The binding site on this transcriptional regulator from Novosphingobium poses a mixed chemical problem. It is built largely from loops and short strands, where aromatic and aliphatic side chains lie among acidic and basic ones. A binder must cover the nonpolar groups while leaving the charges and backbone amides either in water or with suitable partners.

Target sequence: MPDPGLKIAQELMADADARHVIAELSCWYDDKIPYAREVARDIGMPVEQLRGILQRLIAGGYATYGPLFREDDGMPIGSSYWLTETGEQLRLVMPGFAQAVLSR

Starting minibinder, 64 residues: RRYRTFEEMLALRRAGKLPPLPPLPPDGRFPLEHEEDMTPRDERIIEEWLRIYREELERQRRAQ

Here is the predicted structure of the unmutated complex.
């Protein structure tokens, strides 16, 4: 019997737009963590659709949200979204992700 | 280049590893842009960090 978290993961993996978001979303250790509107622009998705996908990722524990701070000078940036450790693990097993990494 | 969460910044502070902090603008606040996604919780985090930032600025000034 699938648990609720597995159901969310299955729904996300069936949604090509959600997979695109998971593939492109930053991790906490990345050099650049863009705001939601910047992610939406970069992947060519309406921002409200992106926000809906982000809320599903947060509900599943695959993403989180909050202010971030530059390590170099302590200055905050506005609130941003990034993959959690669990979200990174989901991305690694996602169909086509390894191929996208190798094509870079 | 690297970003940290609030909790990670607090850990850096406890370890004495905060970087040199630039001075605040004349209004004494962070120059944040694009705040449309900011929640009240996030605002409280930023205000708490501002308080810490000011304390650390003073500490760094005195250490020089």
């Amino acid at each position: 019997m699938p648990d609720p978290g597995l159901k969310i993961a299955q729904e996300l993996m069936a949604d090509a737009d959600a997979r695109h978001v998971i593939a492109e979303l930053s991790c906490w250790y990345d050099d650049k963590i863009p705001y939601a509107r910047e992610v939406a622009r970069d992947i060519g998705m309406p921002v409200e659709q992106l926000r809906g996908i982000l809320q599903r990722l947060i509900a599943g524990g695959y993403a989180t949200y909050g202010p971030l701070f530059r390590e170099d000078d302590g200055m905050p940036i506005g609130s941003s979204y990034w993959l959690t450790e669990t979200g990174e693990q989901l991305r690694l097993v996602m169909p086509g992700f390894a191929q996208a990494v190798l094509s870079r | 280049r690297r970003y940290r969460t609030f909790e990670e910044m607090l850990a850096l502070r406890r370890a004495g590893k905060l970087p040199p902090l630039p001075p605040l603008p004349p209004d004494g606040r962070f120059p944040l842009e694009h705040e449309e996604d900011m929640t009240p919780r996030d605002e409280r985090i930023i205000e708490e960090w501002l308080r810490i930032y000011r304390e650390e600025l003073e500490r760094q000034r005195r250490a020089q």

All structures and outcomes described here are computed rather than measured, and real binding may differ. Each mutant is made from, and compared with, the best design so far, called the reference.

## Mutant 1: P20K

Binder Pro20 lies in a loop and only grazes target Asp72 and Asp73. Once P20K is made, the binder is predicted to grip the target more tightly than the starting design does. Lys20 makes equally little contact, so direct interactions do not explain the gain, though longer-range attraction to the two carboxylates may contribute. This mutant becomes the reference.

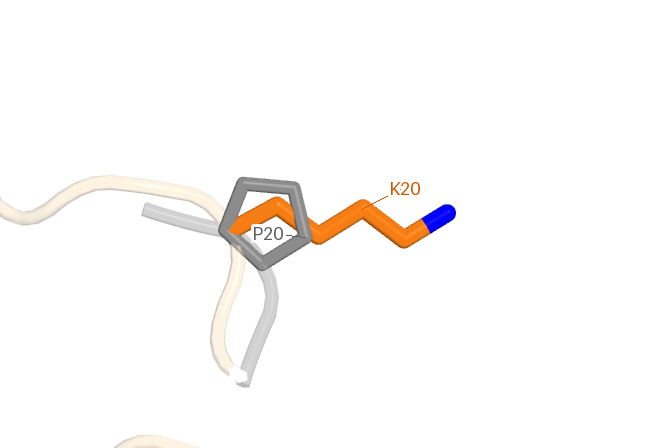
P20K, with the old side chain gray and the new one orange; target residues, blue in other close-ups, are too distant to be drawn. Each close-up shows one of several predicted models, with close polar atoms joined by dashes; some don't hold up in repeat predictions, and the text doesn't count them.

## Mutant 2: H34Y

The binder's loop residue His34 rests against target Tyr35. In the model, H34Y renders the binder no more or less sticky toward the target. Tyr34 keeps the same contact, suggesting that either ring serves for this packing. The reference is unchanged.

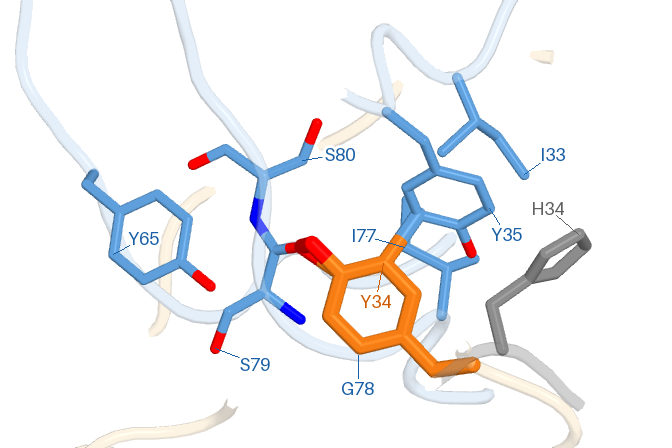
H34Y, with target residues including Tyr35, Ile77 and Ser79.

## Mutant 3: Y53K

Tyr53, in the binder's second helix, lightly brushes target Asp73, Gly74 and Met75. Following Y53K, predicted binding is reduced. Lys53 hydrogen-bonds to the backbone of target Asp73 and lies against Met75, but packing is redistributed elsewhere: binder Pro25, Glu33 and Leu50 gain contacts, while Pro19 and Leu32 lose some. The losses may outweigh the gains, and Tyr53 is kept.

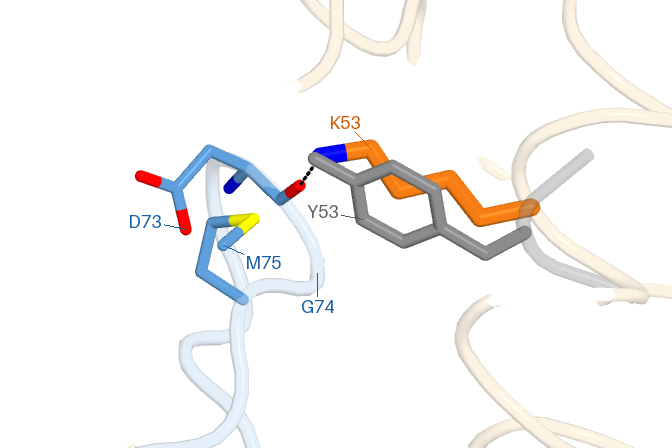
Y53K beside target Asp73, Gly74 and Met75.

## Mutant 4: D37N

Asp37, in a binder loop, hydrogen-bonds through its backbone to target Tyr65. With D37N in place, the binder appears to match the reference in computed affinity. Asn37 preserves the bond, as is reasonable for a main-chain interaction, although binder Tyr3 loses touch with target Leu68. The replacement is not adopted.

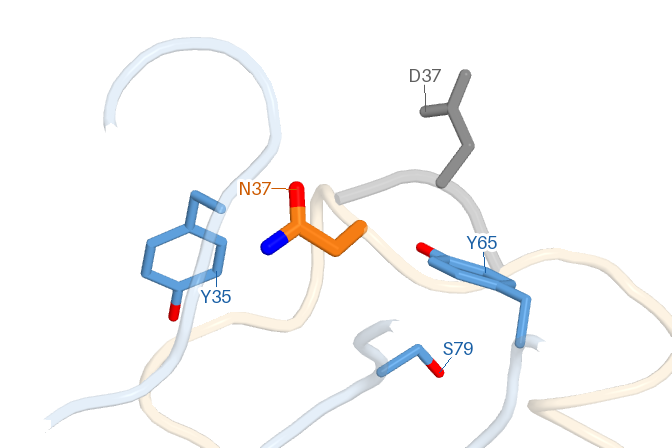
D37N with target Tyr35, Tyr65 and Ser79.

## Mutant 5: E36V

In the same binder loop, Glu36 scarcely reaches target Arg37 and Tyr65. With E36V, the model suggests, the binder may well bind less avidly. Val36 makes only glancing contact with target Tyr35, Arg37, Gly78 and Ser79. Removing a negative charge near an arginine plausibly costs attraction without supplying useful packing. Glu36 stays.

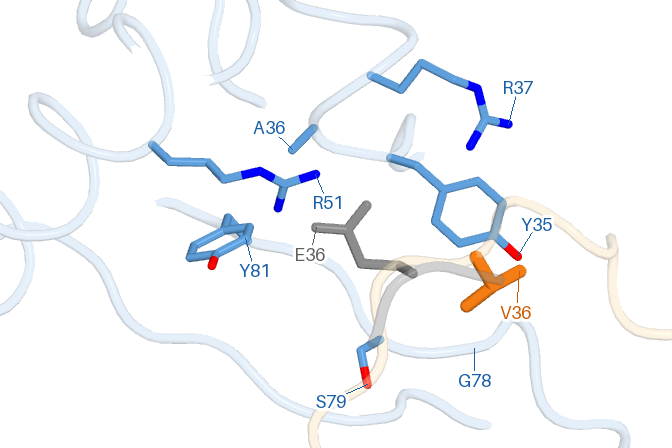
E36V amid target residues including Tyr35, Arg37, Arg51 and Ser79.

## Mutant 6: R1A

The binder's terminal Arg1 makes marginal contact with target Tyr29. The predicted effect of R1A is that binding gets neither stronger nor weaker. Ala1 merely skims target Asp30 and Asp72, so neither side chain seems to bear much load. The reference stands.

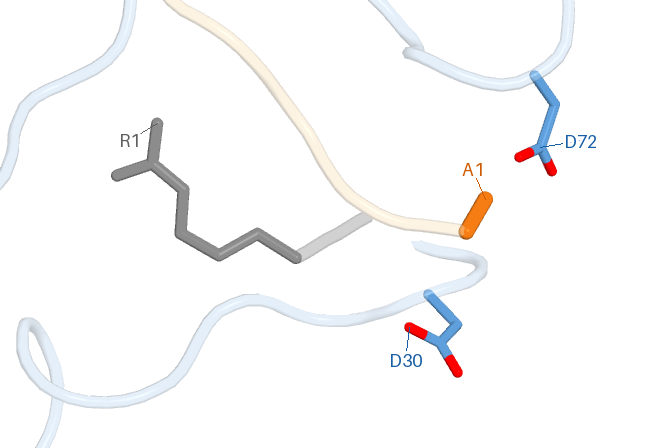
R1A near target Asp30 and Asp72, with the old binder laid onto the new pose.

## Mutant 7: R4E, M9E and M38F

Binder Arg4, in the N-terminal loop, pairs its backbone with that of target Phe69 and forms a salt bridge with target Glu71. Binder Met9, in the first helix, also touches Phe69, while binder Met38, in a loop, meets target Gly78.

Once R4E, M9E and M38F are made, the binder is expected to grip far more loosely, and the model cannot place it reliably. New carboxylates near Glu71 and lost packing against Phe69 are plausible causes, but the three replacements cannot be separated. None is kept.

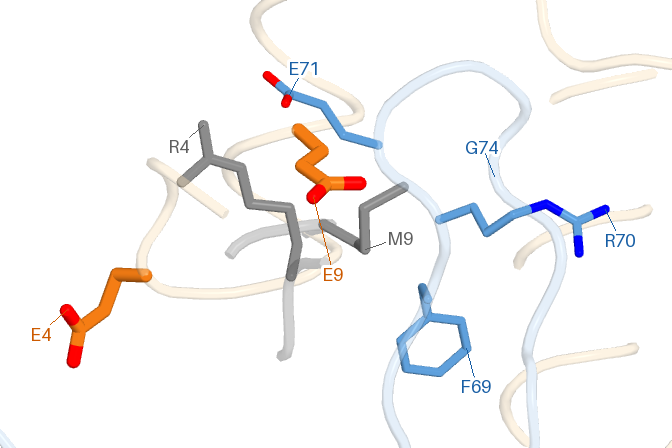
R4E and M9E laid onto the earlier design's pose, with target Phe69, Arg70, Glu71 and Gly74.

## Mutant 8: P31I

The binder's loop residue Pro31 just reaches target Met75. P31I leaves the modelled binder about as sticky as before. Ile31 finds no lasting partner, which may explain the indifference, although a backbone hydrogen bond appears between binder His34 and target Ile77. Pro31 is retained.

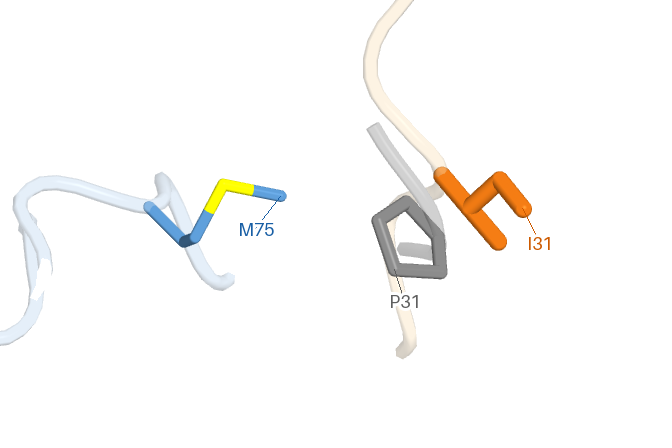
P31I beside target Met75.

## Mutant 9: Y3R

Tyr3, in the binder's N-terminal loop, lies against target Leu68, Arg70 and Ile77. Following Y3R, predicted binding is greatly enhanced.

Arg3 packs against target Lys32, Tyr35, Leu68 and Ile77, hydrogen-bonds to the backbones of Asp31 and Ile33, and forms a salt bridge with Glu38. Binder Arg2 also gains a salt bridge with target Asp31, and binder Glu8 meets target Trp28, although binder Ile46 leaves target Phe69. Arginine probably suits this mixed surface because its methylene groups preserve nonpolar contact while its guanidinium group reaches polar partners. This mutant becomes the reference.

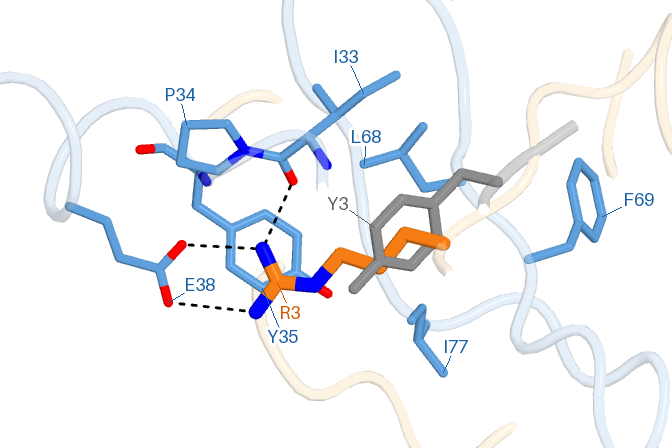
Y3R with target residues including Ile33, Tyr35, Glu38, Leu68 and Ile77.

## Mutant 10: T5I

Binder Thr5, just before the first helix, touches target Trp82. With T5I in place, the binder is predicted to fall far short of the reference, and no dependable arrangement of the complex emerges. Both side chains are beta-branched, so the extra bulk or the missing hydroxyl may be responsible. Threonine often caps the start of a helix, though that role is conjecture here. Thr5 stays.

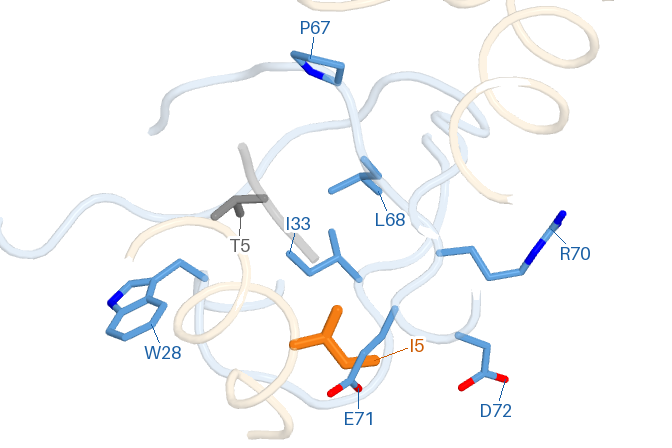
T5I laid onto the earlier design's pose, with target residues including Trp28, Pro67 and Leu68.

## Mutant 11: R2L, L12M and I45L

The binder's loop residue Arg2 hydrogen-bonds to the backbones of target Tyr29 and Glu71 and forms a salt bridge with Asp31. Leu12, in the binder's first helix, grazes target Glu71, and Ile45, in its second, rests on target Pro67.

With R2L, L12M and I45L, the modelled binder may well bind just as before. Leu2 loses the Tyr29 bond and the salt bridge but keeps its backbone pairing with Glu71 and its packing against Asp31 and Glu71. Binder Met12 settles against Glu71, and Leu45 still covers Pro67. Each replacement may be harmless, or their effects may cancel. The reference is unchanged.

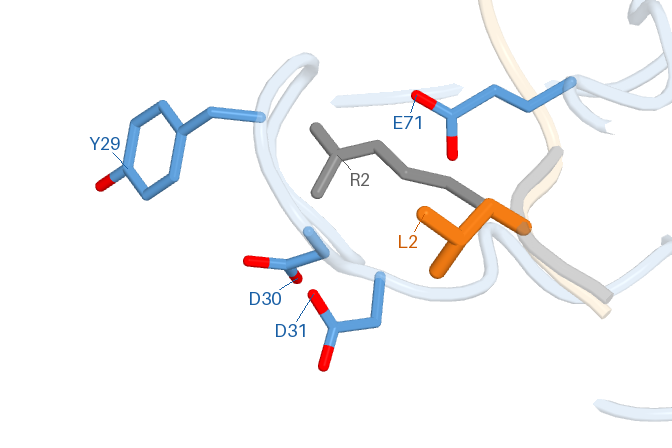
R2L with target Tyr29, Asp30, Asp31 and Glu71.

## Mutant 12: F30P, H34N and E35K

In the binder's long loop, Phe30 contacts target Met75 and Pro76. Binder His34 touches target Tyr35 and pairs backbones with Ile77, while binder Glu35 has no consistent partner. The predicted effect of F30P, H34N and E35K is that binding gets stronger.

Pro30 and Asn34 preserve those contacts, and Asn34 adds hydrogen bonds to target Arg37 and the backbone of Ser79. Binder Lys35 remains free. Elsewhere, binder Trp49 and Leu50 gain packing against target Pro76, and binder Tyr53 against target Gly74. The asparagine amide, both donor and acceptor, offers a plausible explanation, but no single replacement can be credited. All three enter the reference.

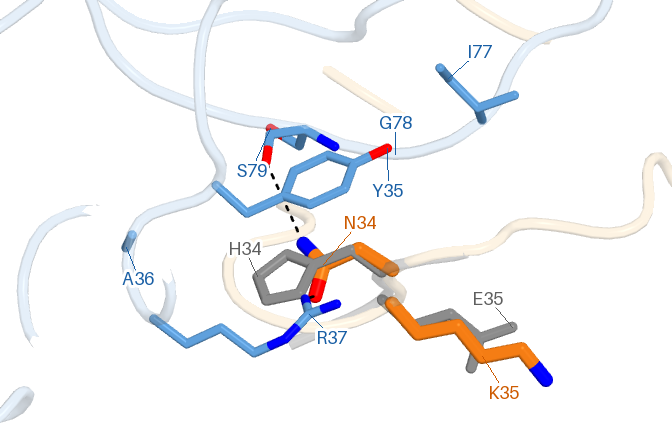
H34N and E35K with target residues including Tyr35, Arg37, Ile77 and Ser79.

## Mutant 13: R4L

Binder Arg4 holds target Phe69 by a backbone hydrogen bond and Glu71 by packing and a salt bridge. Once R4L is made, the binder is expected to grip more loosely than the reference does. Leu4 retains the backbone bond and touches both residues, but cannot pair with the carboxylate. That loss probably outweighs the added nonpolar contact, although contacts also change elsewhere. Arg4 is kept.

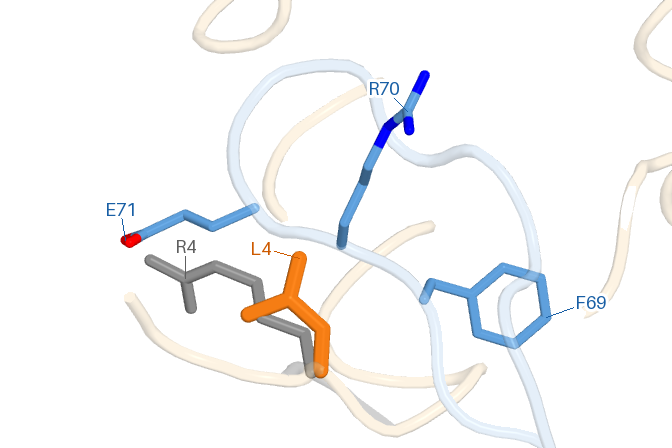
R4L beside target Phe69, Arg70 and Glu71.

## Mutant 14: R3Y

Binder Arg3 links target Asp31, Ile33 and Glu38 to the nonpolar patch around Leu68 and Ile77. In the model, R3Y renders the binder much less sticky. Tyr3 returns to target Leu68, Arg70 and Ile77 without those polar bonds, and binder Asp37 loses hydrogen bonds to target Ser79 and Tyr81. The reversal supports the inference that packing alone serves this position less well. Arg3 remains.

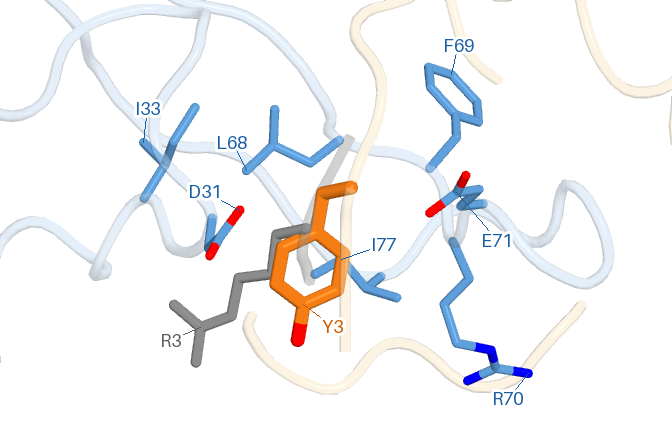
R3Y with target residues including Asp31, Ile33, Leu68, Arg70 and Ile77.

## Mutant 15: R3Y, K20P and E47R

Binder Arg3 has the network just described, and Lys20 only brushes target Asp72 and Asp73. Glu47, in the binder's second helix, makes no persistent contact. Following R3Y, K20P and E47R, predicted binding is sharply reduced. Tyr3 again offers only packing, Pro20 stays marginal, and Arg47 finds no partner. R3Y alone causes a large loss and could account for this one, leaving the other contributions uncertain. The reference stands.

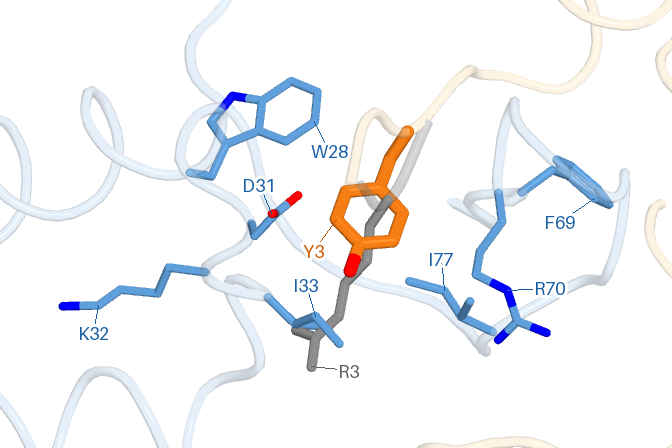
R3Y with target residues including Asp31, Lys32, Arg70 and Ile77.

## Mutant 16: W49L

Trp49, in the binder's second helix, packs against target Phe69 and Pro76 and hydrogen-bonds to the backbone of Gly74. With W49L in place, the binder is computed to underperform the reference by a wide margin, and its position becomes uncertain. Leucine lacks both the broad indole surface and its NH donor, and either loss could matter. Trp49 is retained.

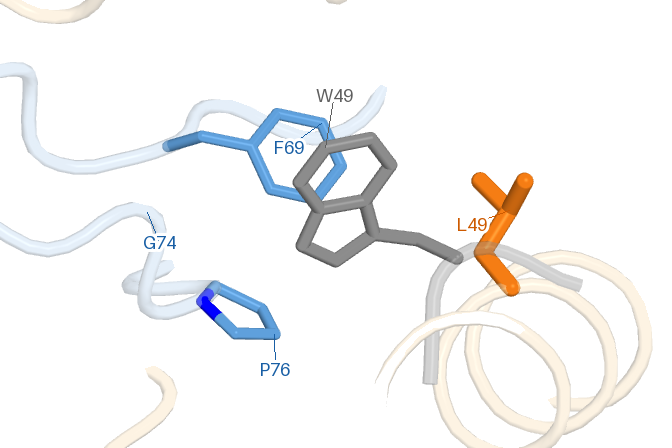
W49L laid onto the earlier design's pose, with target Phe69, Gly74 and Pro76.

## Mutant 17: R1N

In the current reference, binder Arg1 forms a salt bridge with target Asp72 but also lies against the like-charged target Arg70. With R1N, the prediction is that the binder may well bind just as before. Asn1 only grazes target Lys32 and Arg70, so an attraction and a repulsion may have been removed together. The replacement is not adopted.

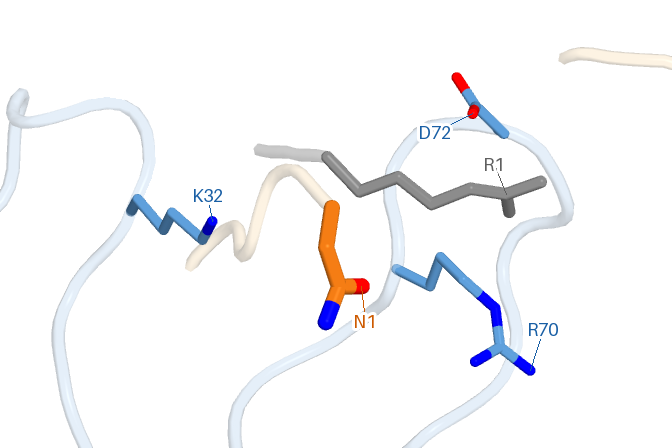
R1N near target Lys32, Arg70 and Asp72.

## Mutant 18: R2W

Binder Arg2 lies against target Asp31 and Glu71 and hydrogen-bonds to the backbones of Tyr29 and Glu71. The expected effect of R2W is that binding gets much weaker. Trp2 keeps the packing but loses both bonds. The binder shifts, bringing its Trp49 against target Pro67 and breaking the backbone bond between its Arg3 and target Asp31. Since leucine is accommodated in mutant 11, the bulky ring is a likelier cause than the lost charge. Arg2 stays.

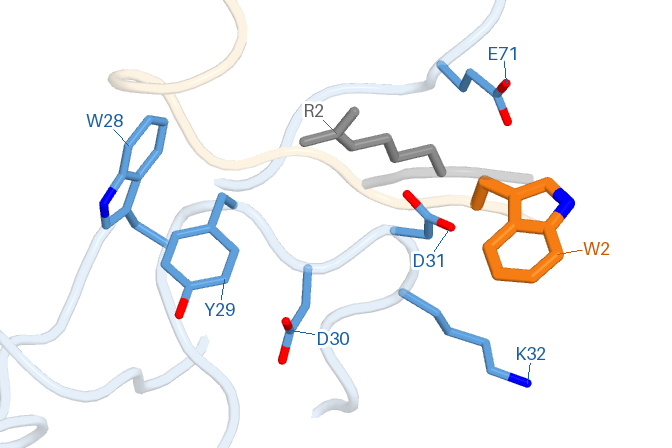
R2W with target residues including Tyr29, Asp31 and Glu71.

## What the target asks of a binder

The best design is mutant 12, which carries Y3R, P20K, F30P, H34N and E35K and is predicted to bind far better than the starting design.

Its sequence: RRRRTFEEMLALRRAGKLPKLPPLPPDGRPPLENKEDMTPRDERIIEEWLRIYREELERQRRAQ

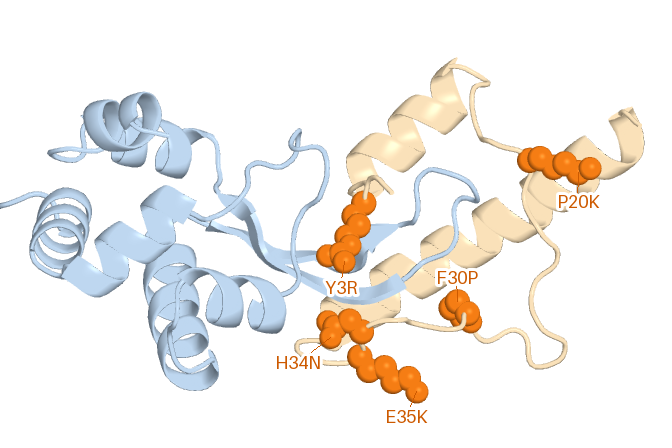
The final complex, with the target pale blue, the binder pale orange and side chains that differ from the start as orange spheres.

The predictions favor an N-terminal binder loop that pairs with the target backbone and presents Arg3 and Arg4 to target Glu38 and Glu71, respectively. They also favor a small, hydroxyl-bearing threonine at binder position 5, and tryptophan at position 49 to cover target Phe69 and Pro76 while bonding to Gly74. Binder Phe6, Met9, Ile45 and Ile46 supply further nonpolar contact, although none is tested alone.

Around this core, the favored binder residues are lysine at 20, glutamate at 36 near target Arg51, tyrosine at 53, and Pro30, Asn34 and Lys35 as a set. Positions 1, 31 and 37 tolerate the replacements tried. The predictions argue against a bulky ring at binder position 2, isoleucine at 5, a smaller aliphatic side chain at 49, and trading the charge pairs at 3 and 4 for packing alone.